Antibody Fv mutants against an Acetobacteraceae cupin domain protein

Target, a cupin domain protein from Acetobacteraceae: MTRIATACRYALAGVPLLMLAACAQPVAAPPQPKVTEVFRGHETALGQPLRFPTHDGTIVVSIYEIPPGARLPVHRHPQQRLAYVLAGQLRVSTPGGQSWNYKPGDVVMEMLDHWHSGETLGTETVRLLVIDQTEGNSPNVELHP

Starting Fv: VH: QVQLQESGPGLVKPSETLSLTCTVSGFSVDSSSFHWVRQAPGKGLEWLGVIDEEDFTDYNTPFTSRLTISVDTSKNQFSLKLSSVTAADTAVYYCAHIYNNGLAHWGQGTLVTVSS VL: EIVLTQSPDFQSVTPKEKVTITCRASYSVIKFLHWYQQKPDQSPKLLIKHANKLVSGIPSRFSGSGSGTDFTLTINSLEAEDAATYYCQQTIIMPLTFGQGTKLEIK

The predicted pose of the binder on its target:
């Protein structure tokens, strides 16, 4: 950004009001925040209603890193989890054969109480920002018994 | 109470197929997932794979071409077949079951020796 | 694959001492790390799940701590019956993996 105010300082050399108008420079637009809505919804990936904690609510934020060729064990979440894909490509699947593919910038609105697993696609490590909305000190993960 | 018990031959010749069965009692195999873990003599534990009630399997990477895990709901059993064995496959083999997020139930283990 | 490295590999211990065993993961496992005890000629026995949750029926002298990559199993007054090999195990990423084991023997 060039120095905008410099021209107006020279206007004080005894010049009448018209010279003040001639010293005026376009004012650069002030910086503005950029807001991008990345997700809006009221359902999980399976179309279930979202479940928010009503008592003893706890937010746990974690970073998952899933190397290429790695898979998550079959598990489920009793309480609402969501994830944002920071890097890599993730596939979520159910034992019954349904699957969803996610890329960076996508939000994973995790299914509730349903068995599923996750795996990396391609050669890049998957990085996820994982947000658990729990009640109490629940780990919010049940491994398939 | 849940009980797991491995059975099968204790001696297998190199290049043949190791075959084991885990008999489950106190719990139905058609409602759970079941794991195989092995331990070479004097060594640590090595996870081999899992099968669930919908016949989904997941195998440890070195075993994907040689290992088959299957379930027989009529006998309440699940089994392991490991093909093309070598002396490196000599181990105690355990079947195990996850309860409350950990491998809480284990069979007693069965030693399988691979020897000519 | 997540590598779990235990320390020490072996320790000779005296009854009533406090014993500490560590487990370091090559990637974060958050709190999805579990501890097992295996006595000679026996199956492994689950002691602690999710880093610090003691399994029902396990003596209170056992405790666990840690998160992320660094975990500790503590025995807060060793009993002779605690002579065993101890394994950590992670369940965040397949394949499931165990540490190499820590063998405790009584002096």

Antibody residues are marked HC (heavy chain) or LC (light chain) and are numbered sequentially along each chain. The site comprised target strand residues Y64 to I66 and several loops, including P67, A70 to V74, P95 and the C-terminal stretch from N137 to P145. In the starting design, the HC loops mainly engaged target V141 to P145, and HC D58 formed a salt bridge with target R71. The LC loops met the target between Y64 and P73 and at P139, V141 and L143.

All structures and outcomes here were computed, and none was measured. Each mutant was made from the current lead, initially the starting design, and compared with it.

1. HC S32->H replaced a CDR-H1 serine that only grazed target H144 and P145. The mutation improved predicted binding. The histidine packed against target P145, probably because its ring offered the proline a broader surface than serine could. This mutant became the current lead.

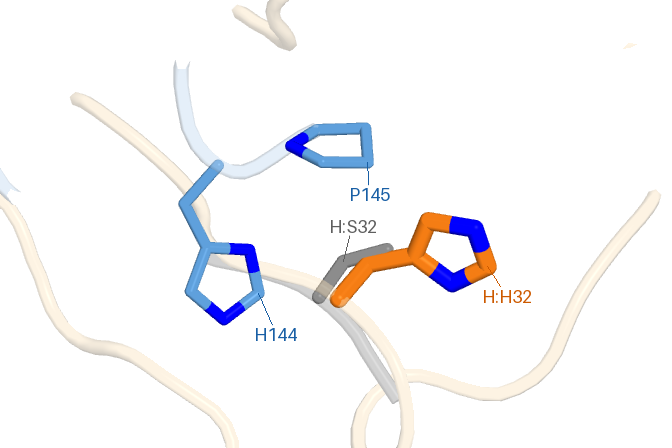
HC S32->H beside target H144 and P145, with the old side chain in gray, the new one in orange and target residues in blue. The close-ups each come from a single predicted structure, whose polar contacts are dashed; a bond that most other predictions lack is treated as absent in the text.

2. HC S33->N changed the next CDR-H1 residue, which hydrogen-bonded to the backbone of target H144 and P145, lay against H144 and shared a main-chain hydrogen bond with P145. Bearing this substitution, the Fv was predicted to bind far less strongly. No reliable pose emerged. Asparagine can also form hydrogen bonds, but it may have been too long for a spot where a small hydroxyl already reached the backbone. The serine was kept.

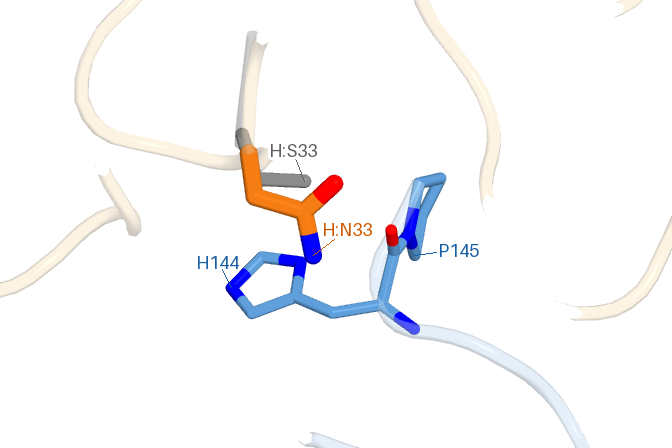
HC S33->N laid onto the earlier design's pose, with target H144 and P145.

3. HC S31->H altered a CDR-H1 serine in marginal contact with target H144. With it in place, predicted binding stayed about level. The histidine merely brushed target H144 and P145, which suggested that this position lay too far out for a larger side chain to add much. The current lead was unchanged.

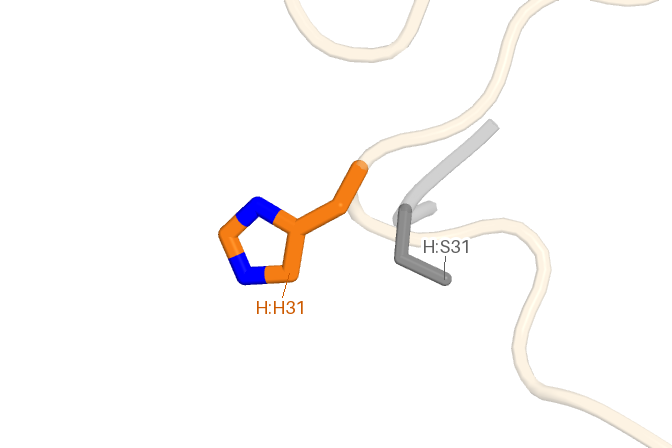
HC S31->H, with no target residue near enough to be drawn.

4. LC M94->E replaced a CDR-L3 methionine that packed against target R71 and P73 and made a main-chain hydrogen bond with R71. The mutation weakened predicted binding, and the complex could not be modelled with confidence. Although glutamate can pair with arginine, the position may have needed a nonpolar group against the proline ring and the hydrocarbon part of the arginine. The methionine stayed.

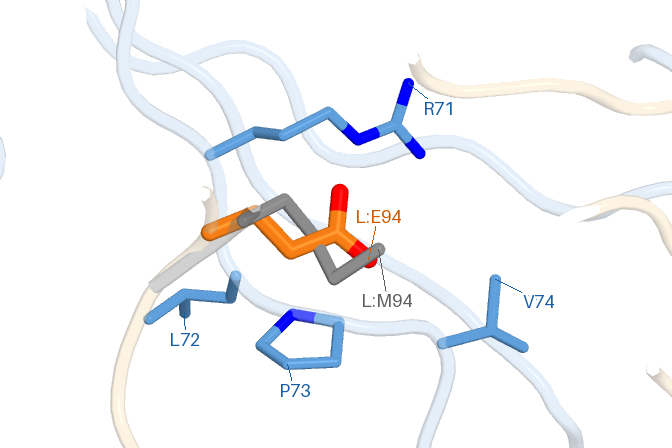
LC M94->E with target R71, L72, P73 and V74.

5. HC I98->F and LC I93->S were made together. HC I98, in CDR-H3, rested on target L143 and P145, while LC I93, in CDR-L3, rested on target A70. Bearing both substitutions, the Fv was predicted to bind much less strongly, and its placement was uncertain. The phenylalanine may have crowded the target's C-terminal stretch, or the serine may have given up useful nonpolar contact, but the two effects could not be separated. Neither mutation was carried forward.

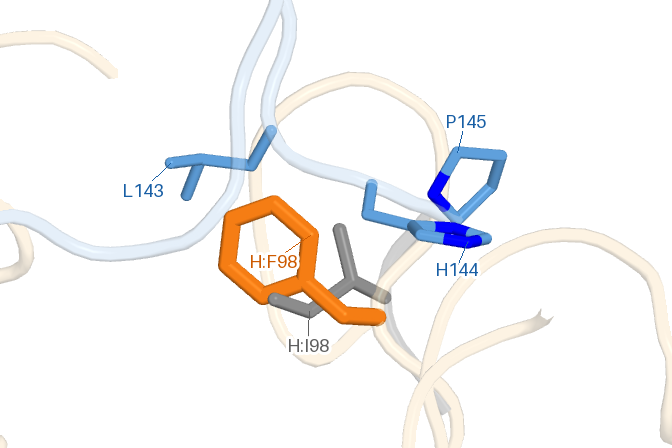
HC I98->F laid onto the earlier design's pose, with target L143, H144 and P145.

6. HC N101->W was combined with LC M94->D. The CDR-H3 asparagine hydrogen-bonded to the backbone of target V141 and L143, and the methionine contacted target R71 and P73. With the pair in place, predicted binding fell sharply, and no dependable pose was found. Tryptophan lacks the compact amide that bonded to the backbone, and aspartate put an acid where glutamate had fared poorly, so either could have contributed. Both were dropped.

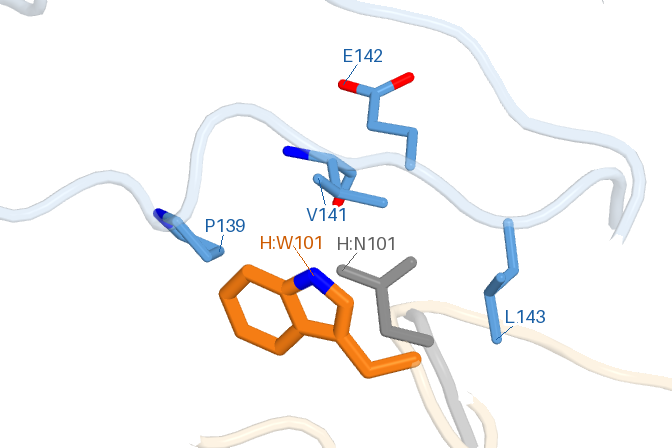
HC N101->W laid onto the earlier design's pose, with target P139, V141, E142 and L143.

7. LC K53->Q removed the charge from a CDR-L2 residue that only just reached target N137. The mutation had essentially no effect on predicted binding. The glutamine made no consistent target contact, so the lysine had probably contributed little at this edge of the site. The current lead was retained.

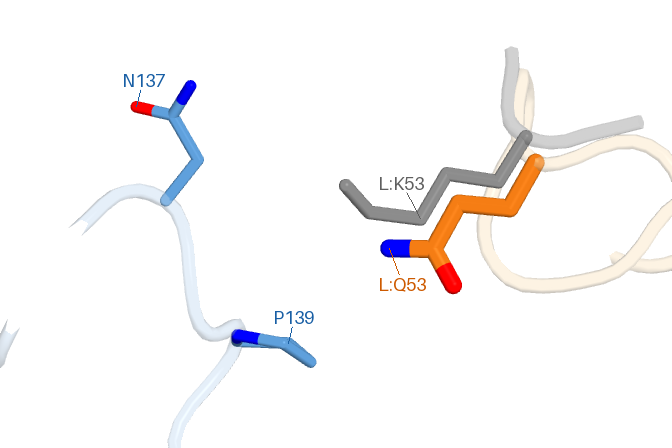
LC K53->Q with target N137 and P139.

8. LC M94->L put a branched side chain in place of the methionine lying against target R71 and P73. Bearing this substitution, the Fv was predicted to bind with about the same strength. The leucine kept the main-chain bond to target R71 and the packing against P73, but no longer packed against R71. The contacts of LC Y27 with target P67 and LC I93 with target A70 also lapsed. Set beside the acidic replacements, this suggested that nonpolar character mattered more here than exact shape. The mutation was not adopted.

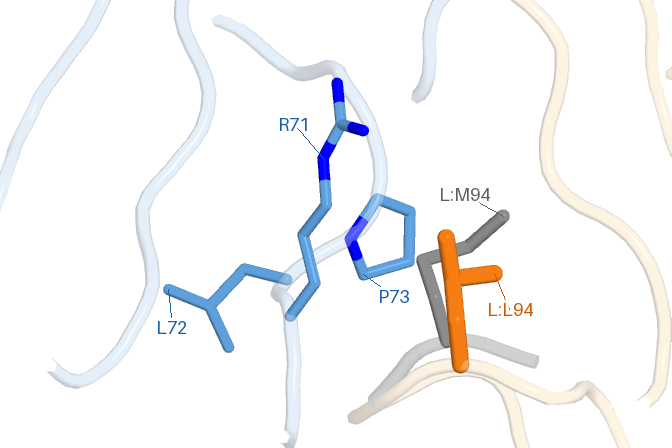
LC M94->L with target R71, L72 and P73.

9. HC I98->W enlarged the CDR-H3 residue that sat against target L143 and P145. With it in place, predicted binding fell steeply. The mutant had no trustworthy pose, but a likely explanation was that the indole ring did not fit the space that isoleucine filled. That reading was also consistent with the phenylalanine in mutant 5. The isoleucine was kept.

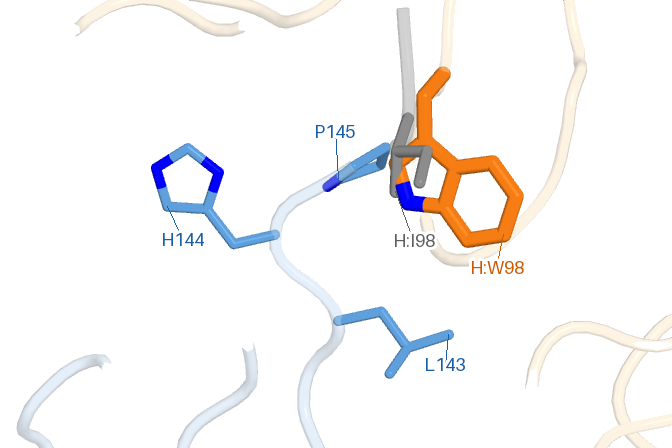
HC I98->W with target L143, H144 and P145.

10. LC I92->F changed a CDR-L3 isoleucine that had packed against target Y64 in the starting design but, in the current lead, only skimmed target L72 and P73. The mutation greatly improved predicted binding. The phenylalanine packed against both target Y64 and L72. Elsewhere, LC F32 gained contact with target Y64, and HC E54 lost contact with target P95. The longer, flat side chain probably filled a hydrophobic space that isoleucine had left partly empty. This mutant became the current lead.

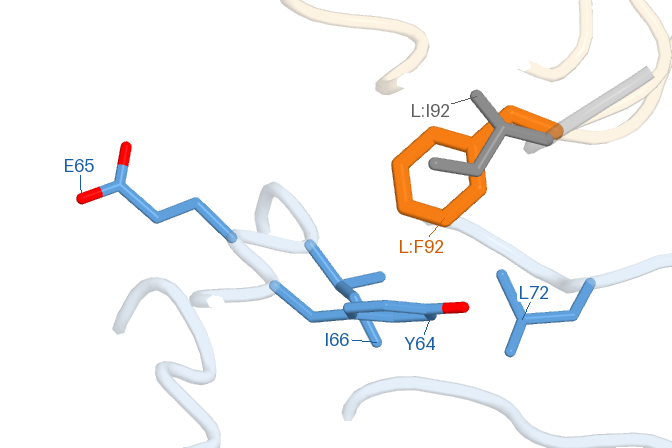
LC I92->F with target Y64, E65, I66 and L72.

11. HC I98->L exchanged the isoleucine on target L143 and P145 for its isomer. Bearing this substitution, the Fv was predicted to bind less strongly. The leucine still packed against target L143 but no longer against P145. HC H97 also lost its contact with target P145, as did LC F32 with target Y64. Since the two side chains are alike in size and polarity, the position of the branch seemed to matter. The mutation was discarded.

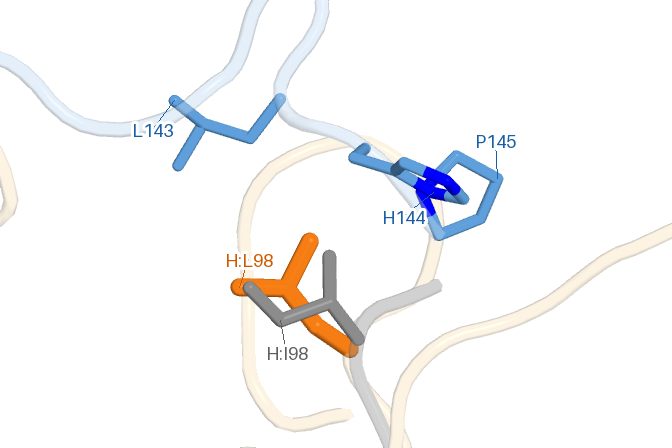
HC I98->L with target L143, H144 and P145.

12. HC S31->H was paired with HC D52->L, in CDR-H2. Both original residues made only glancing contact with target H144. With the two mutations in place, predicted binding rose. HC L52 packed against target V74, P95 and H144, and HC F56 gained contact with V74, while HC H31 again only brushed target H144 and P145. Because HC S31->H alone had been neutral in an earlier lead, the gain probably came from the leucine, which replaced a charge beside a largely nonpolar patch. Both mutations entered the current lead.

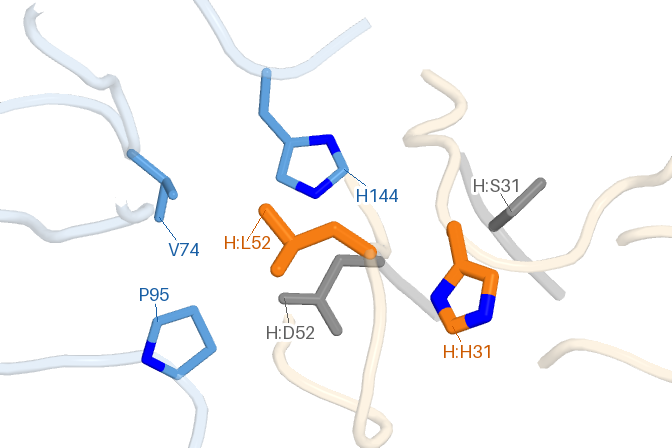
HC D52->L and HC S31->H with target V74, P95 and H144.

13. LC T91->D and LC I93->A changed two CDR-L3 residues. The threonine lay against target L143, and the isoleucine now covered target P67 and A70. Together the mutations greatly weakened predicted binding. The aspartate still contacted target L143, whereas the alanine barely reached target A70, R71 and P73. Holding a charge against a leucine and shortening a hydrophobic side chain were both plausible costs, but neither mutation was tested alone. The current lead stood.

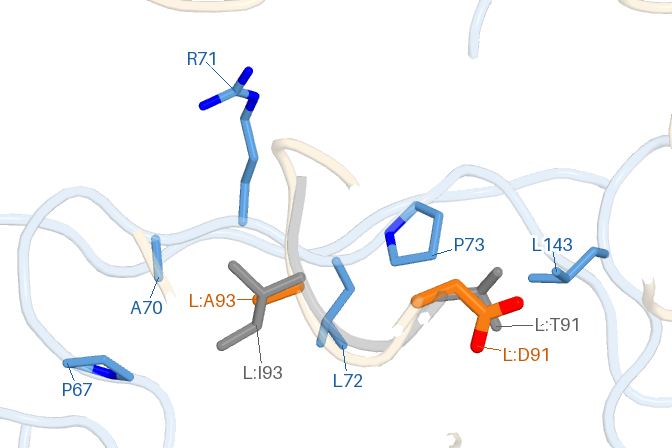
LC T91->D and LC I93->A with target P67, A70, R71, L72, P73 and L143.

14. LC F32->V shortened a CDR-L1 residue that packed against target V141. Bearing this substitution, the Fv was predicted to bind less strongly. The valine made no stable contact with the target, presumably because it could not span the distance that the aromatic ring had. The phenylalanine was retained.

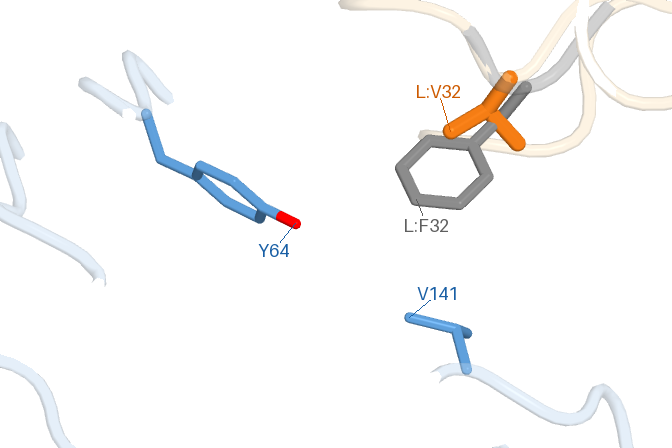
LC F32->V with target Y64 and V141.

15. HC L52->N was combined with HC N101->D. The leucine touched target V74, P95 and H144, and the original asparagine bonded to the backbone of target V141 and L143. With both mutations in place, predicted binding fell. HC N52 packed only against target V74, and HC D101 kept only the bond to target L143, although HC E53 picked up contact with target P95. Aspartate normally cannot donate a side-chain hydrogen bond, which may explain the missing bond to V141. That loss, the reduced packing at HC 52, or both could have caused the decline. Neither mutation was kept.

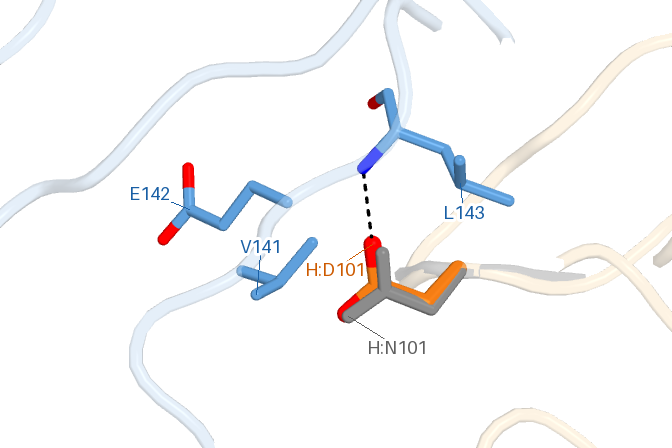
HC N101->D with target V141, E142 and L143.

16. LC F92->R replaced the ring lying against target Y64 and L72. The mutation severely weakened predicted binding. The arginine hydrogen-bonded to the backbone of target E65 but lost both packing contacts. The new bond apparently could not make up for trading a well-fitted hydrophobic group for a charged one. The current lead was unchanged.

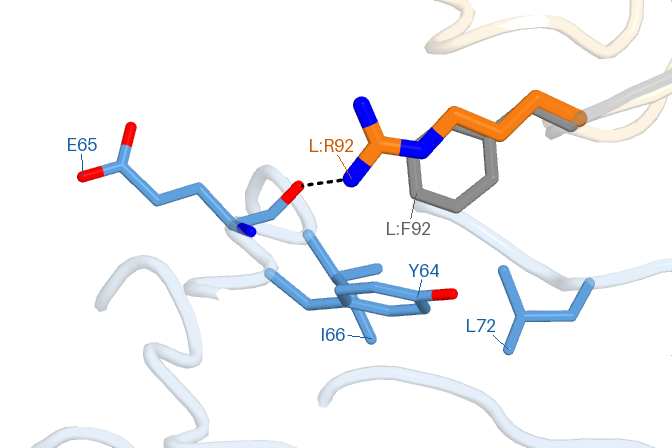
LC F92->R with target Y64, E65, I66 and L72.

The best design overall was mutant 12, which carried HC S31->H, HC S32->H, HC D52->L and LC I92->F. Its interface was modelled with confidence, and its predicted binding was far better than that of the starting design.

Final Fv: VH: QVQLQESGPGLVKPSETLSLTCTVSGFSVDHHSFHWVRQAPGKGLEWLGVILEEDFTDYNTPFTSRLTISVDTSKNQFSLKLSSVTAADTAVYYCAHIYNNGLAHWGQGTLVTVSS VL: EIVLTQSPDFQSVTPKEKVTITCRASYSVIKFLHWYQQKPDQSPKLLIKHANKLVSGIPSRFSGSGSGTDFTLTINSLEAEDAATYYCQQTFIMPLTFGQGTKLEIK

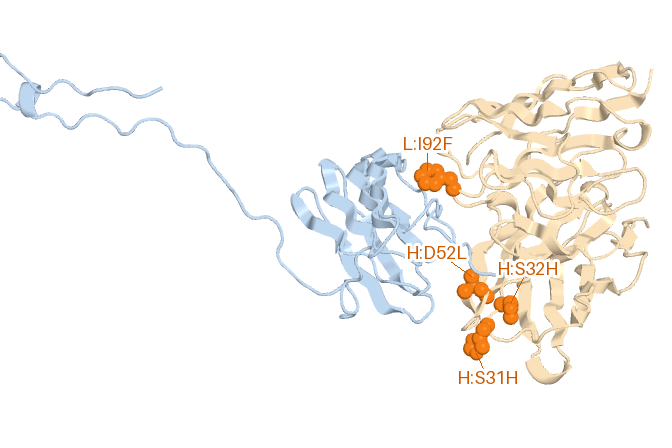
The whole final complex, with the target in pale blue, the Fv in pale orange and the side chains that differ from the start as orange spheres.

The predictions favored a binder that held the target's C-terminal stretch with compact, closely fitted side chains. Serine at HC 33 and asparagine at HC 101 supplied hydrogen bonds to its backbone, and isoleucine at HC 98 suited target L143 and P145 better than leucine or tryptophan did. Rings were preferred on the flanks, with histidine at HC 32 against target P145 and phenylalanine at LC 32 against target V141. The hydrogen bond from HC E53 to target H144 and the salt bridge from HC D58 to target R71 were present in both the starting and final designs, but their importance was not tested.

Elsewhere, the predictions favored hydrophobic packing: phenylalanine at LC 92 against target Y64 and L72, methionine or leucine at LC 94 against target P73, and probably leucine at HC 52 against target V74 and P95. The mutations tried at HC 31 and LC 53 made little difference on their own. The predictions argued against extra bulk at HC 33 or HC 98, a short side chain at LC 32, arginine at LC 92 and an acid at LC 94. On the weaker evidence of paired mutations, they also argued against replacing HC N101, placing an acid at LC 91 or trimming LC I93.